# A minibinder against a fungal galectin

The target was a galectin from leotiomyceta: MSTELPLSFLGNVNIAVRIVKEQYPDAELYEVEAKNLNPTVYMHLPTEVTFMKVVFHVGENATAIISTGMVWGQWGTIEYIPEPWMEDVVIPWPLGMDAFEADALLKAAGYTGGYKTITLRHPLHPDFDEPYYIFNVEGEFVFVGVYDKKVFVGDLELVENLKLSRD

The starting design was a 66-residue minibinder: DEIEEATFRFFDSNNRSRILTVLIRRDANGRETVYYGDADADERHALEDLSFSLGGAPLVPIEELN

Co-folded model of the target and the binder:
């Protein structure tokens, strides 16, 4: 019996990239929000993700969003929003760090209790100069830099300031 | 080099679950190559996704395995 291989976190994101680029060839990645659809699950590995929402810059000043459905691996339709996504800087694709490496760095820094979400983004803010994996660790947001590999806690006020920039 | 038969479950363009079987060759440095047989368009997309997930592992027709 052969070994079954799951896709990596970025492997699943790349499906979204391919689907969106088939319709919008110049699409550029803004954000990935990933979680487990079972609200009682605290994820301890990125392979426990069962939902992704992926946000793209498309066209001149528009946004495309695609999400997985109730069955992990199945993608929904593209939602087109004729407004710019002002919360993020475009993430260069592909990235060299998968969520598995980010998870290992998180655990090495002492955060071993699991997380509710994994978010991949480059926030549009002067204090954030690269893409980050952001883990929601029960009331804390722990950032892992894709390039510098540093692990740090974002405080609640900083997270709220990022959300205020969404409008 | 080690050669391992592996399966990969994916969803095709009609959202139906399918399985693709490949051979994975791993060299002494741990670098992987994916050997595949005849593939339709959906299976080609799945092979590209698998290659991406394996860090850009080359996709090589099974006929070139030696």
């Amino acid at each position: 019996m052969s070994t079954e291989l799951p896709l990596s976190f970025l492997g699943n994101v790349n499906i979204a990239v391919r689907i969106v680029k088939e319709q919008y060839p110049d699409a550029e990645l803004y954000e990935v929000e990933a979680k487990n659809l079972n609200p009682t699950v605290y994820m301890h590995l990125p392979t426990e993700v069962t939902f992704m929402k992926v946000v793209f810059h498309v066209g001149e000043n528009a946004t495309a969003i695609i999400s997985t459905g109730m069955v992990w691996g199945q993608w929904g339709t593209i939602e087109y929003i004729p407004e710019p996504w002002m919360e993020d800087v475009v993430i260069p694709w592909p990235l060299g760090m998968d969520a598995f490496e980010a998870d290992a760095l998180l655990k090495a820094a002492g955060y071993t209790g699991g997380y509710k979400t994994i978010t991949l983004r480059h926030p549009l803010h002067p204090d954030f100069d690269e893409p980050y994996y952001i883990f929601n660790v029960e009331g804390e947001f722990v950032f892992v830099g894709v390039y510098d590999k540093k692990v740090f806690v974002g405080d609640l006020e900083l997270v709220e300031n990022l959300k205020l920039s969404r409008d | 080099d080690e050669i391992e038969e592996a399966t990969f479950r994916f969803f095709d363009s009609n959202n139906r679950s399918r399985i693709l079987t490949v051979l994975i060759r791993r060299d002494a440095n741990g670098r992987e190559t994916v050997y595949y047989g005849d593939a339709d368009a959906d299976e080609r997309h799945a092979l590209e996704d698998l290659s991406f997930s394996l860090g850009g592992a080359p996709l090589v027709p099974i006929e070139e395995l030696n």

The site centered on the target's N-terminal loop and the helix after it. The binder's first strand ran along that loop, with T7 making backbone hydrogen bonds to target T3 and L5. The binder's helix lay against the target's helix, presenting H45, D49, F52 and S53. To one side, binder F11 and N15 met the target loop spanning V71 to Q74.

All structures, and all verdicts on whether binding rose, fell or held steady, were computed rather than measured. Each round made one or more replacements in the best design so far, called the incumbent, and was compared with it.

## The helix-to-helix face

Round 1 replaced F with R at binder position 52, which was predicted to be deleterious. F52 had rested against target L10, G11, N14, W93 and P94, a largely nonpolar patch where the helix meets a loop. The variant could not be placed reliably on the target. Arginine probably suited this patch poorly, since its charge would be partly shielded from water with no acidic partner among those residues.

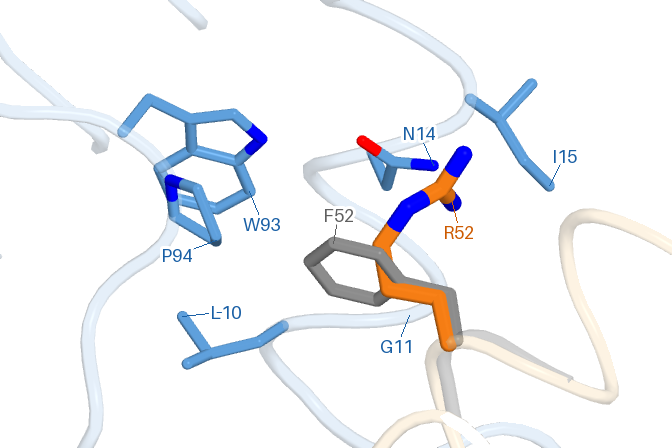
F to R at position 52, laid onto the incumbent's pose, with the old side chain gray, the new one orange and target L10, G11, N14, I15, W93 and P94 blue. Only one of the repeated predictions is pictured each time, with dashes for its possible hydrogen bonds; the text counts only contacts that most of the models share.

In round 2, D to L at position 49 was disfavored by the calculation. The aspartate had formed a salt bridge with target R18 while lying against target I15. No dependable complex emerged for the variant. Leucine might suit a nonpolar neighbor, but it cannot pair with arginine, suggesting that the acidic group mattered more than added hydrophobic surface.

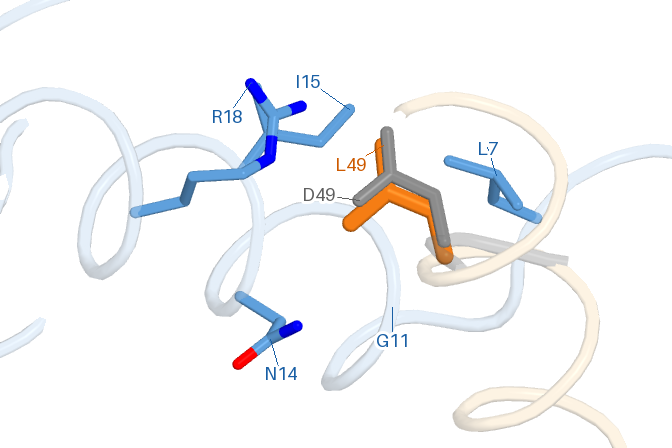
D to L at position 49, overlaid on the incumbent's pose beside target L7, G11, N14, I15 and R18.

## The Q74 loop and the other flanks of the site

Round 3 changed N to D at position 15, and the variant was predicted to bind more weakly. N15, on the binder's second strand, had touched target Q74 and hydrogen-bonded to it through its own backbone. Aspartate has nearly the same shape and could in principle keep that bond, so the new negative charge was a plausible cause. The variant's position was too uncertain to check this.

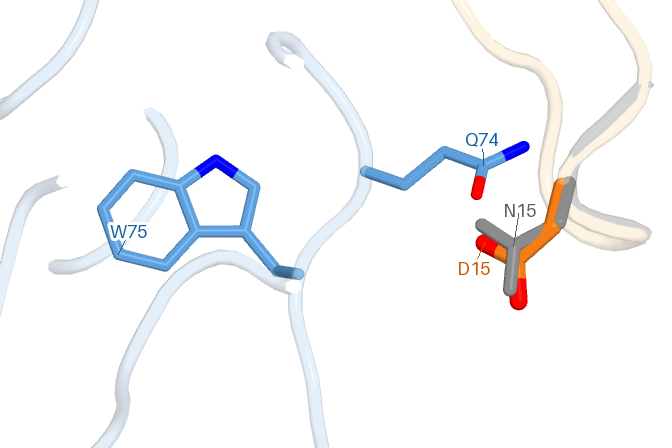
N to D at position 15, superimposed on the incumbent's pose near target Q74 and W75.

F to L at position 11, in round 4, left the design less likely to bind, by the model. The ring of F11, on the binder's first strand, had covered target V71, G73 and Q74, whereas the leucine variant found no well-defined placement. Glycine leaves the loop's backbone exposed, and a flat ring may lie on such a surface better than a smaller, branched side chain.

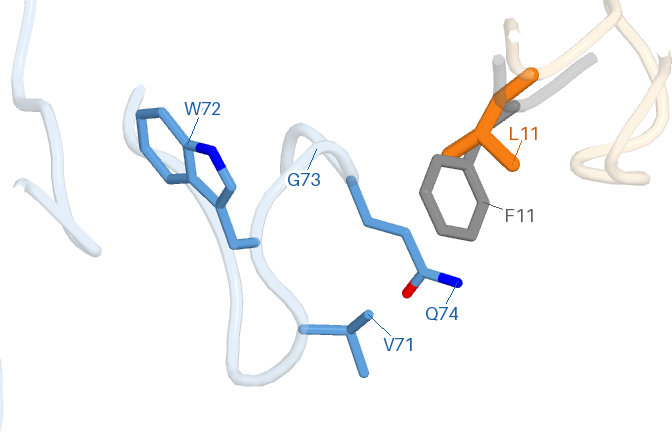
F to L at position 11, with target V71, W72, G73 and Q74.

Round 5 combined H to D at position 45 with F to L at position 52, and the calculation disfavored the pair. Binder H45 had leaned on target R18, and binder F52 had covered the patch around target L10 and P94. With no trustworthy model of the new complex, and neither replacement tested alone, the loss could not be assigned to either.

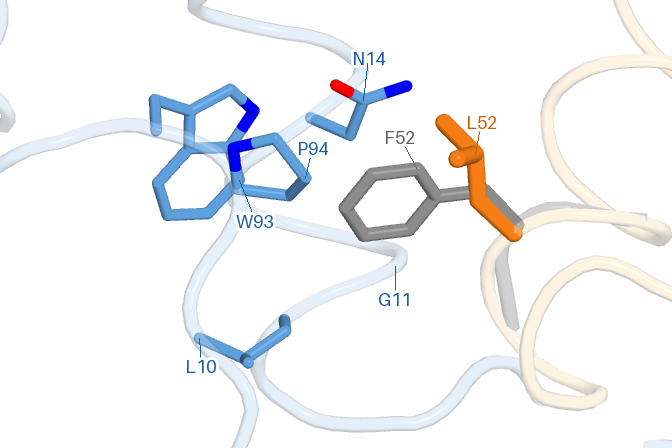
F to L at position 52, laid onto the incumbent's pose among target L10, G11, N14, W93 and P94.

Round 6 paired E to L at position 5 with F to N at position 11, and weaker binding was predicted. Binder E5 had touched and hydrogen-bonded to target S2, while binder F11 had lain on the Q74 loop. The new arrangement was unresolved. A leucine side chain cannot hydrogen-bond and asparagine lacks an aromatic face, so either change could have contributed.

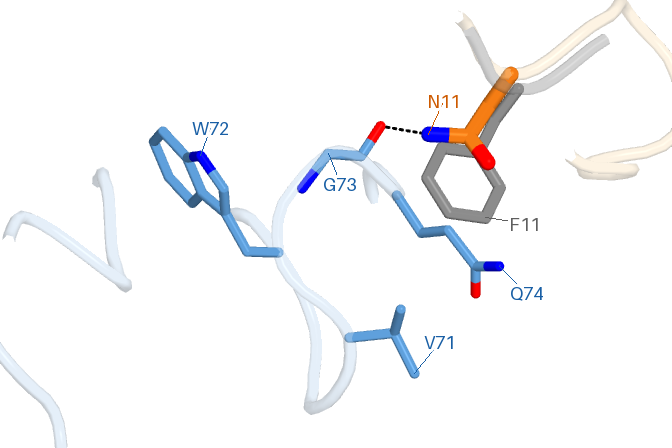
F to N at position 11, facing target V71, W72, G73 and Q74.

## The target helix and its neighboring loops

In round 7, F to I at position 52 was predicted to bind far more tightly, and this design became the incumbent. Isoleucine kept the contacts with target L10, N14 and P94 but gave up those with G11 and W93. Nearby, binder H45 gained a hydrogen bond to target R18, and binder D49 gained one to target N14 while losing contact with target I15. The smaller hydrophobic side chain may have let the helices settle so that their polar groups met better.

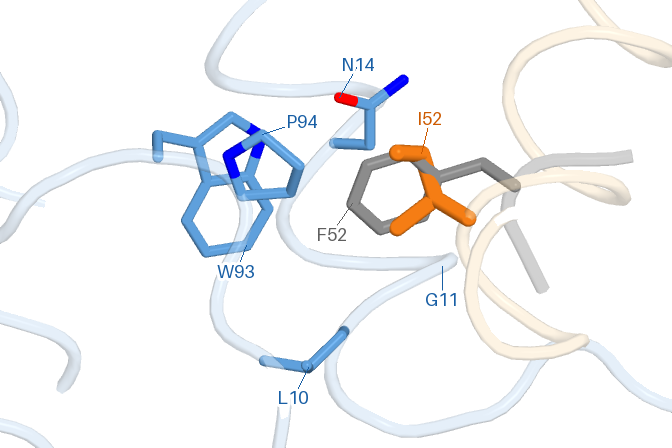
F to I at position 52, with target L10, G11, N14, W93 and P94.

Round 8, S to T at position 53, was strongly disfavored by the calculation. The serine had sat against target L7 and hydrogen-bonded to the backbone and side chain of target S8. Threonine keeps the hydroxyl, yet the variant had no reliable bound structure. Its extra methyl group probably crowded this spot or turned the hydroxyl away from its partners.

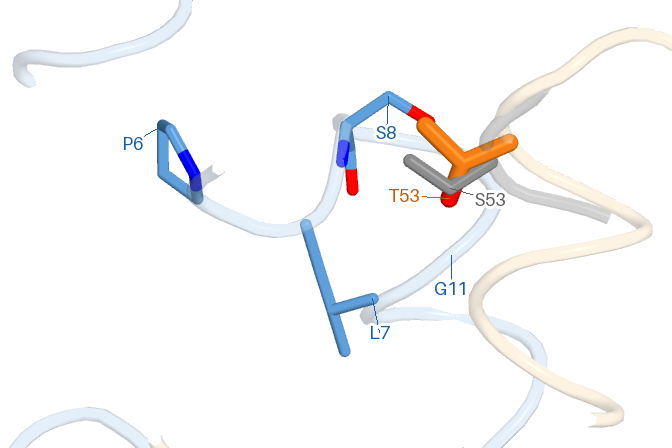
S to T at position 53, overlaid on the incumbent's pose next to target P6, L7, S8 and G11.

Round 9 introduced F to Y at position 11 and H to R at position 45. Together they were predicted to be beneficial, and both were carried forward. Binder Y11 stayed on target G73 and Q74 but no longer touched V71. Binder R45 still lay against target R18, losing the histidine's hydrogen bond and bringing like charges close, but it also formed a salt bridge with target E22. That bridge may have outweighed the repulsion, although neither replacement was tested separately.

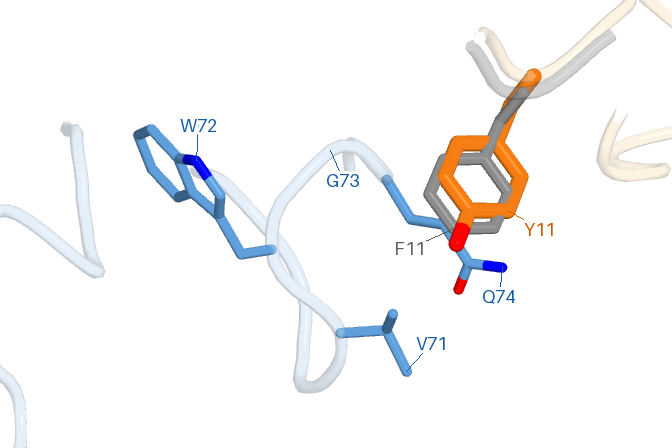
F to Y at position 11, beside target V71, W72, G73 and Q74.

With I to W at position 52, round 10 gave a design predicted to bind more weakly. Tryptophan reached target G11 and W93 as well as L10, N14 and P94, much as phenylalanine had. However, binder E48, which in the incumbent hydrogen-bonded to target N14 and rested on target R18, lost those contacts, and binder D49 parted from target L7. The large ring seemed to gain its own contacts at its neighbors' expense, perhaps by propping the helices apart.

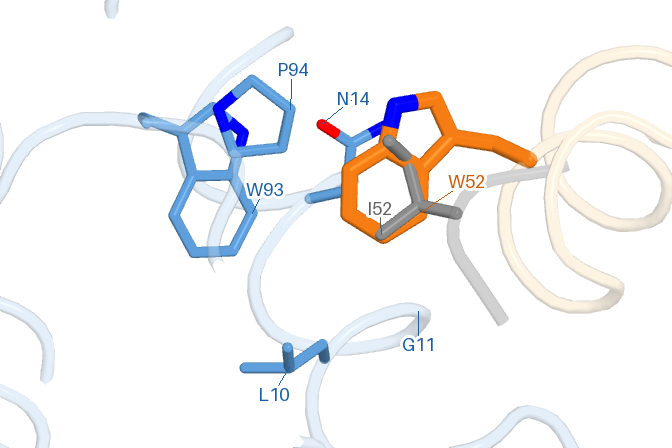
I to W at position 52, among target L10, G11, N14, W93 and P94.

Round 11 replaced F with M at position 8. The calculation favored it, and it joined the incumbent. On the binder's first strand, the old and new side chains alike lay against target L7, so the contacts did not explain the gain. Flexible methionine may simply have fitted around that leucine more easily than a rigid ring.

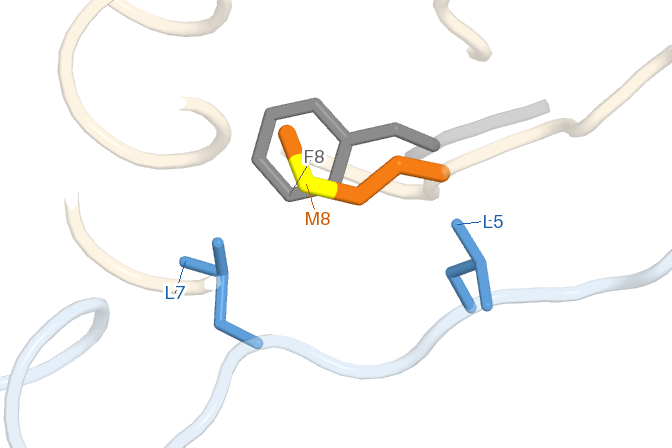
F to M at position 8, with target L5 and L7.

I to N at position 52, in round 12, was predicted to be strongly deleterious. In this incumbent the isoleucine touched target L10 and N14, and with asparagine the model could not settle on a binding mode. The side chains are of broadly similar size, which pointed to polarity as the problem. As with arginine earlier, drawing a polar group out of water and onto this patch was probably costly.

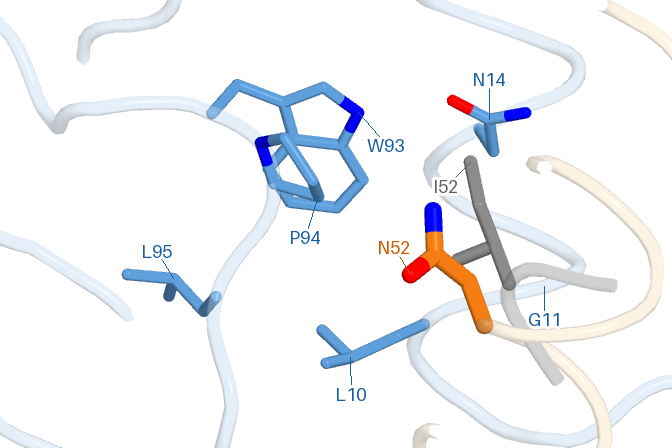
I to N at position 52, near target L10, G11, N14, W93, P94 and L95.

Round 13 changed E to V at position 48, making the design much less likely to bind, by the model. Glutamate had hydrogen-bonded to target N14 and stretched along target R18, whereas valine only grazed N14. Binder S53 gained packing against target S8, but binder Y11 came away from target G73. Valine apparently lacked the reach and the polar tip that this position called for.

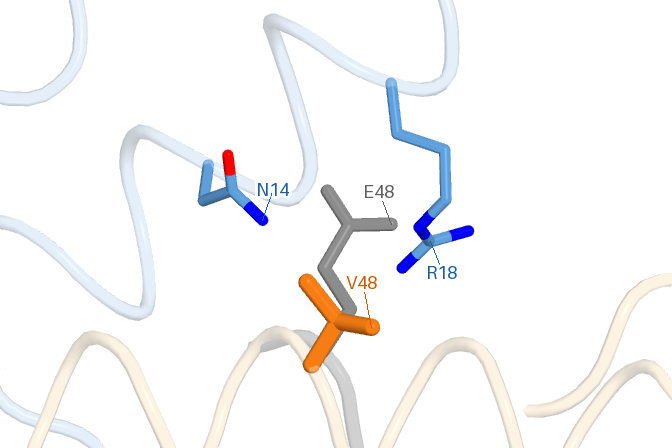
E to V at position 48, with target N14 and R18.

## The binder's strands and the surrounding polar contacts

In round 14, I to V at position 24 was predicted to be neutral, and the incumbent stayed. Either side chain, on the binder's second strand, only brushed target L5, so shortening it removed little from the interface.

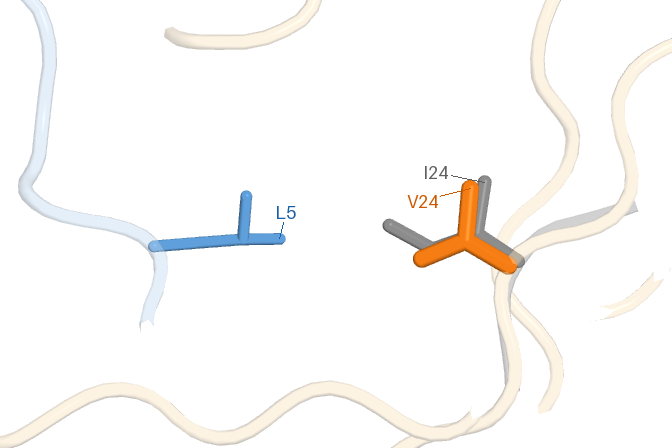
I to V at position 24, next to target L5.

Round 15, E to I at position 4, left predicted binding about the same and was not carried forward. The glutamate had touched and hydrogen-bonded to target T3, which isoleucine scarcely reached, while binder D49 regained contact with target I15. The lost bond may have been worth little at the edge of the site, where water competes, or the regained contact may have offset it.

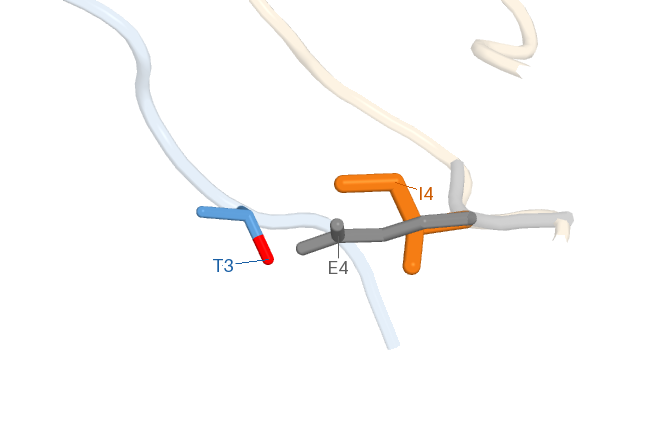
E to I at position 4, beside target T3.

Round 16 joined Y to R at position 11 with E to D at position 48, and much weaker binding was predicted. Binder Y11 had covered target G73 and Q74, and binder E48 had reached target N14 and R18. No credible pose was obtained for the variant. Losing the ring and shortening the acid were both plausible causes, given rounds 4 and 13, but their effects could not be separated.

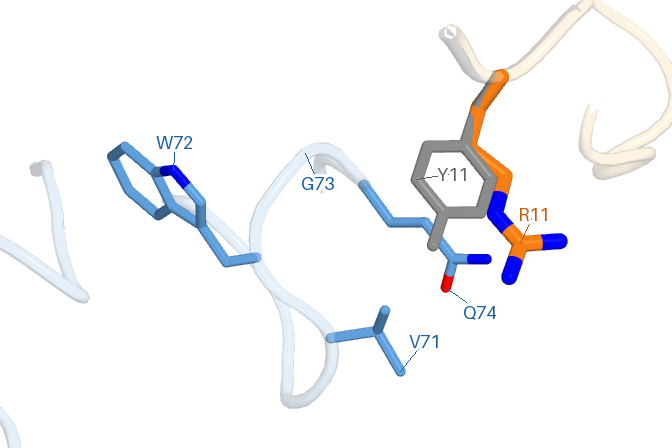
Y to R at position 11, superimposed on the incumbent's pose with target V71, W72, G73 and Q74.

Round 17 replaced E with D at position 5, which the calculation strongly disfavored. Binder E5 had lain against target S2, hydrogen-bonded to it, and paired backbone to backbone with target T3. The variant's placement was uncertain. Because the charge was unchanged, the likely causes were aspartate's shorter reach or its lower tendency to form a strand.

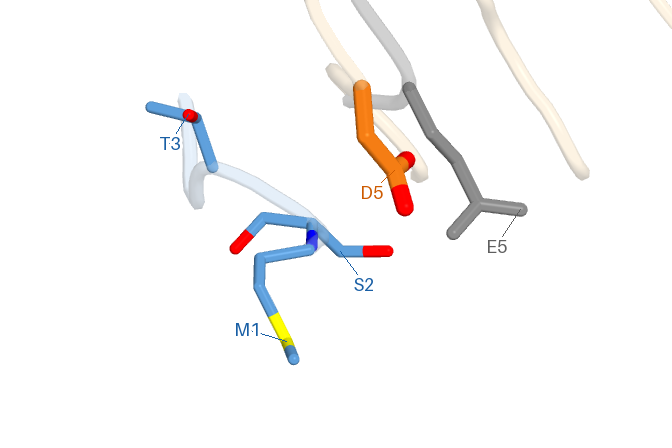
E to D at position 5, laid onto the incumbent's pose near target M1, S2 and T3.

## The whole interface

The best design was the incumbent from round 11: DEIEEATMRFYDSNNRSRILTVLIRRDANGRETVYYGDADADERRALEDLSISLGGAPLVPIEELN

It carried F to M at position 8, F to Y at position 11, H to R at position 45 and F to I at position 52. It was predicted to bind far more tightly than the starting design, and its interface was modelled with confidence.

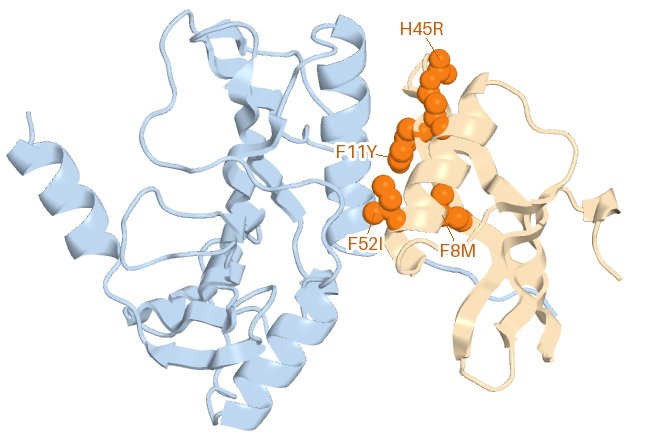
The final complex, with the target pale blue, the binder pale orange and the side chains that differ from the start shown as orange spheres.

Along the target's N-terminal loop, the predictions favored a binder strand whose backbone paired with target T3 and L5, with glutamate at position 5 reaching target S2 and methionine at position 8 against target L7. At the target's Q74 loop, they favored an aromatic ring at binder position 11 and asparagine over aspartate at position 15. Binder positions 4 and 24 tolerated the replacements tried.

Against the target's helix, the predictions favored a medium-sized hydrophobic side chain, specifically isoleucine, at binder position 52 and a small hydroxyl, serine, at position 53. Beside these, glutamate at position 48 and aspartate at position 49 engaged target N14 and R18. Arginine at position 45 reached target E22, though it was tested only together with tyrosine at position 11.

The calculations argued against large rings or polar groups at binder position 52, and against hydrophobic replacements for the acids at positions 48 and 49. They also counselled care with seemingly conservative replacements, since S to T at position 53 and E to D at position 5 each brought a large loss in predicted binding.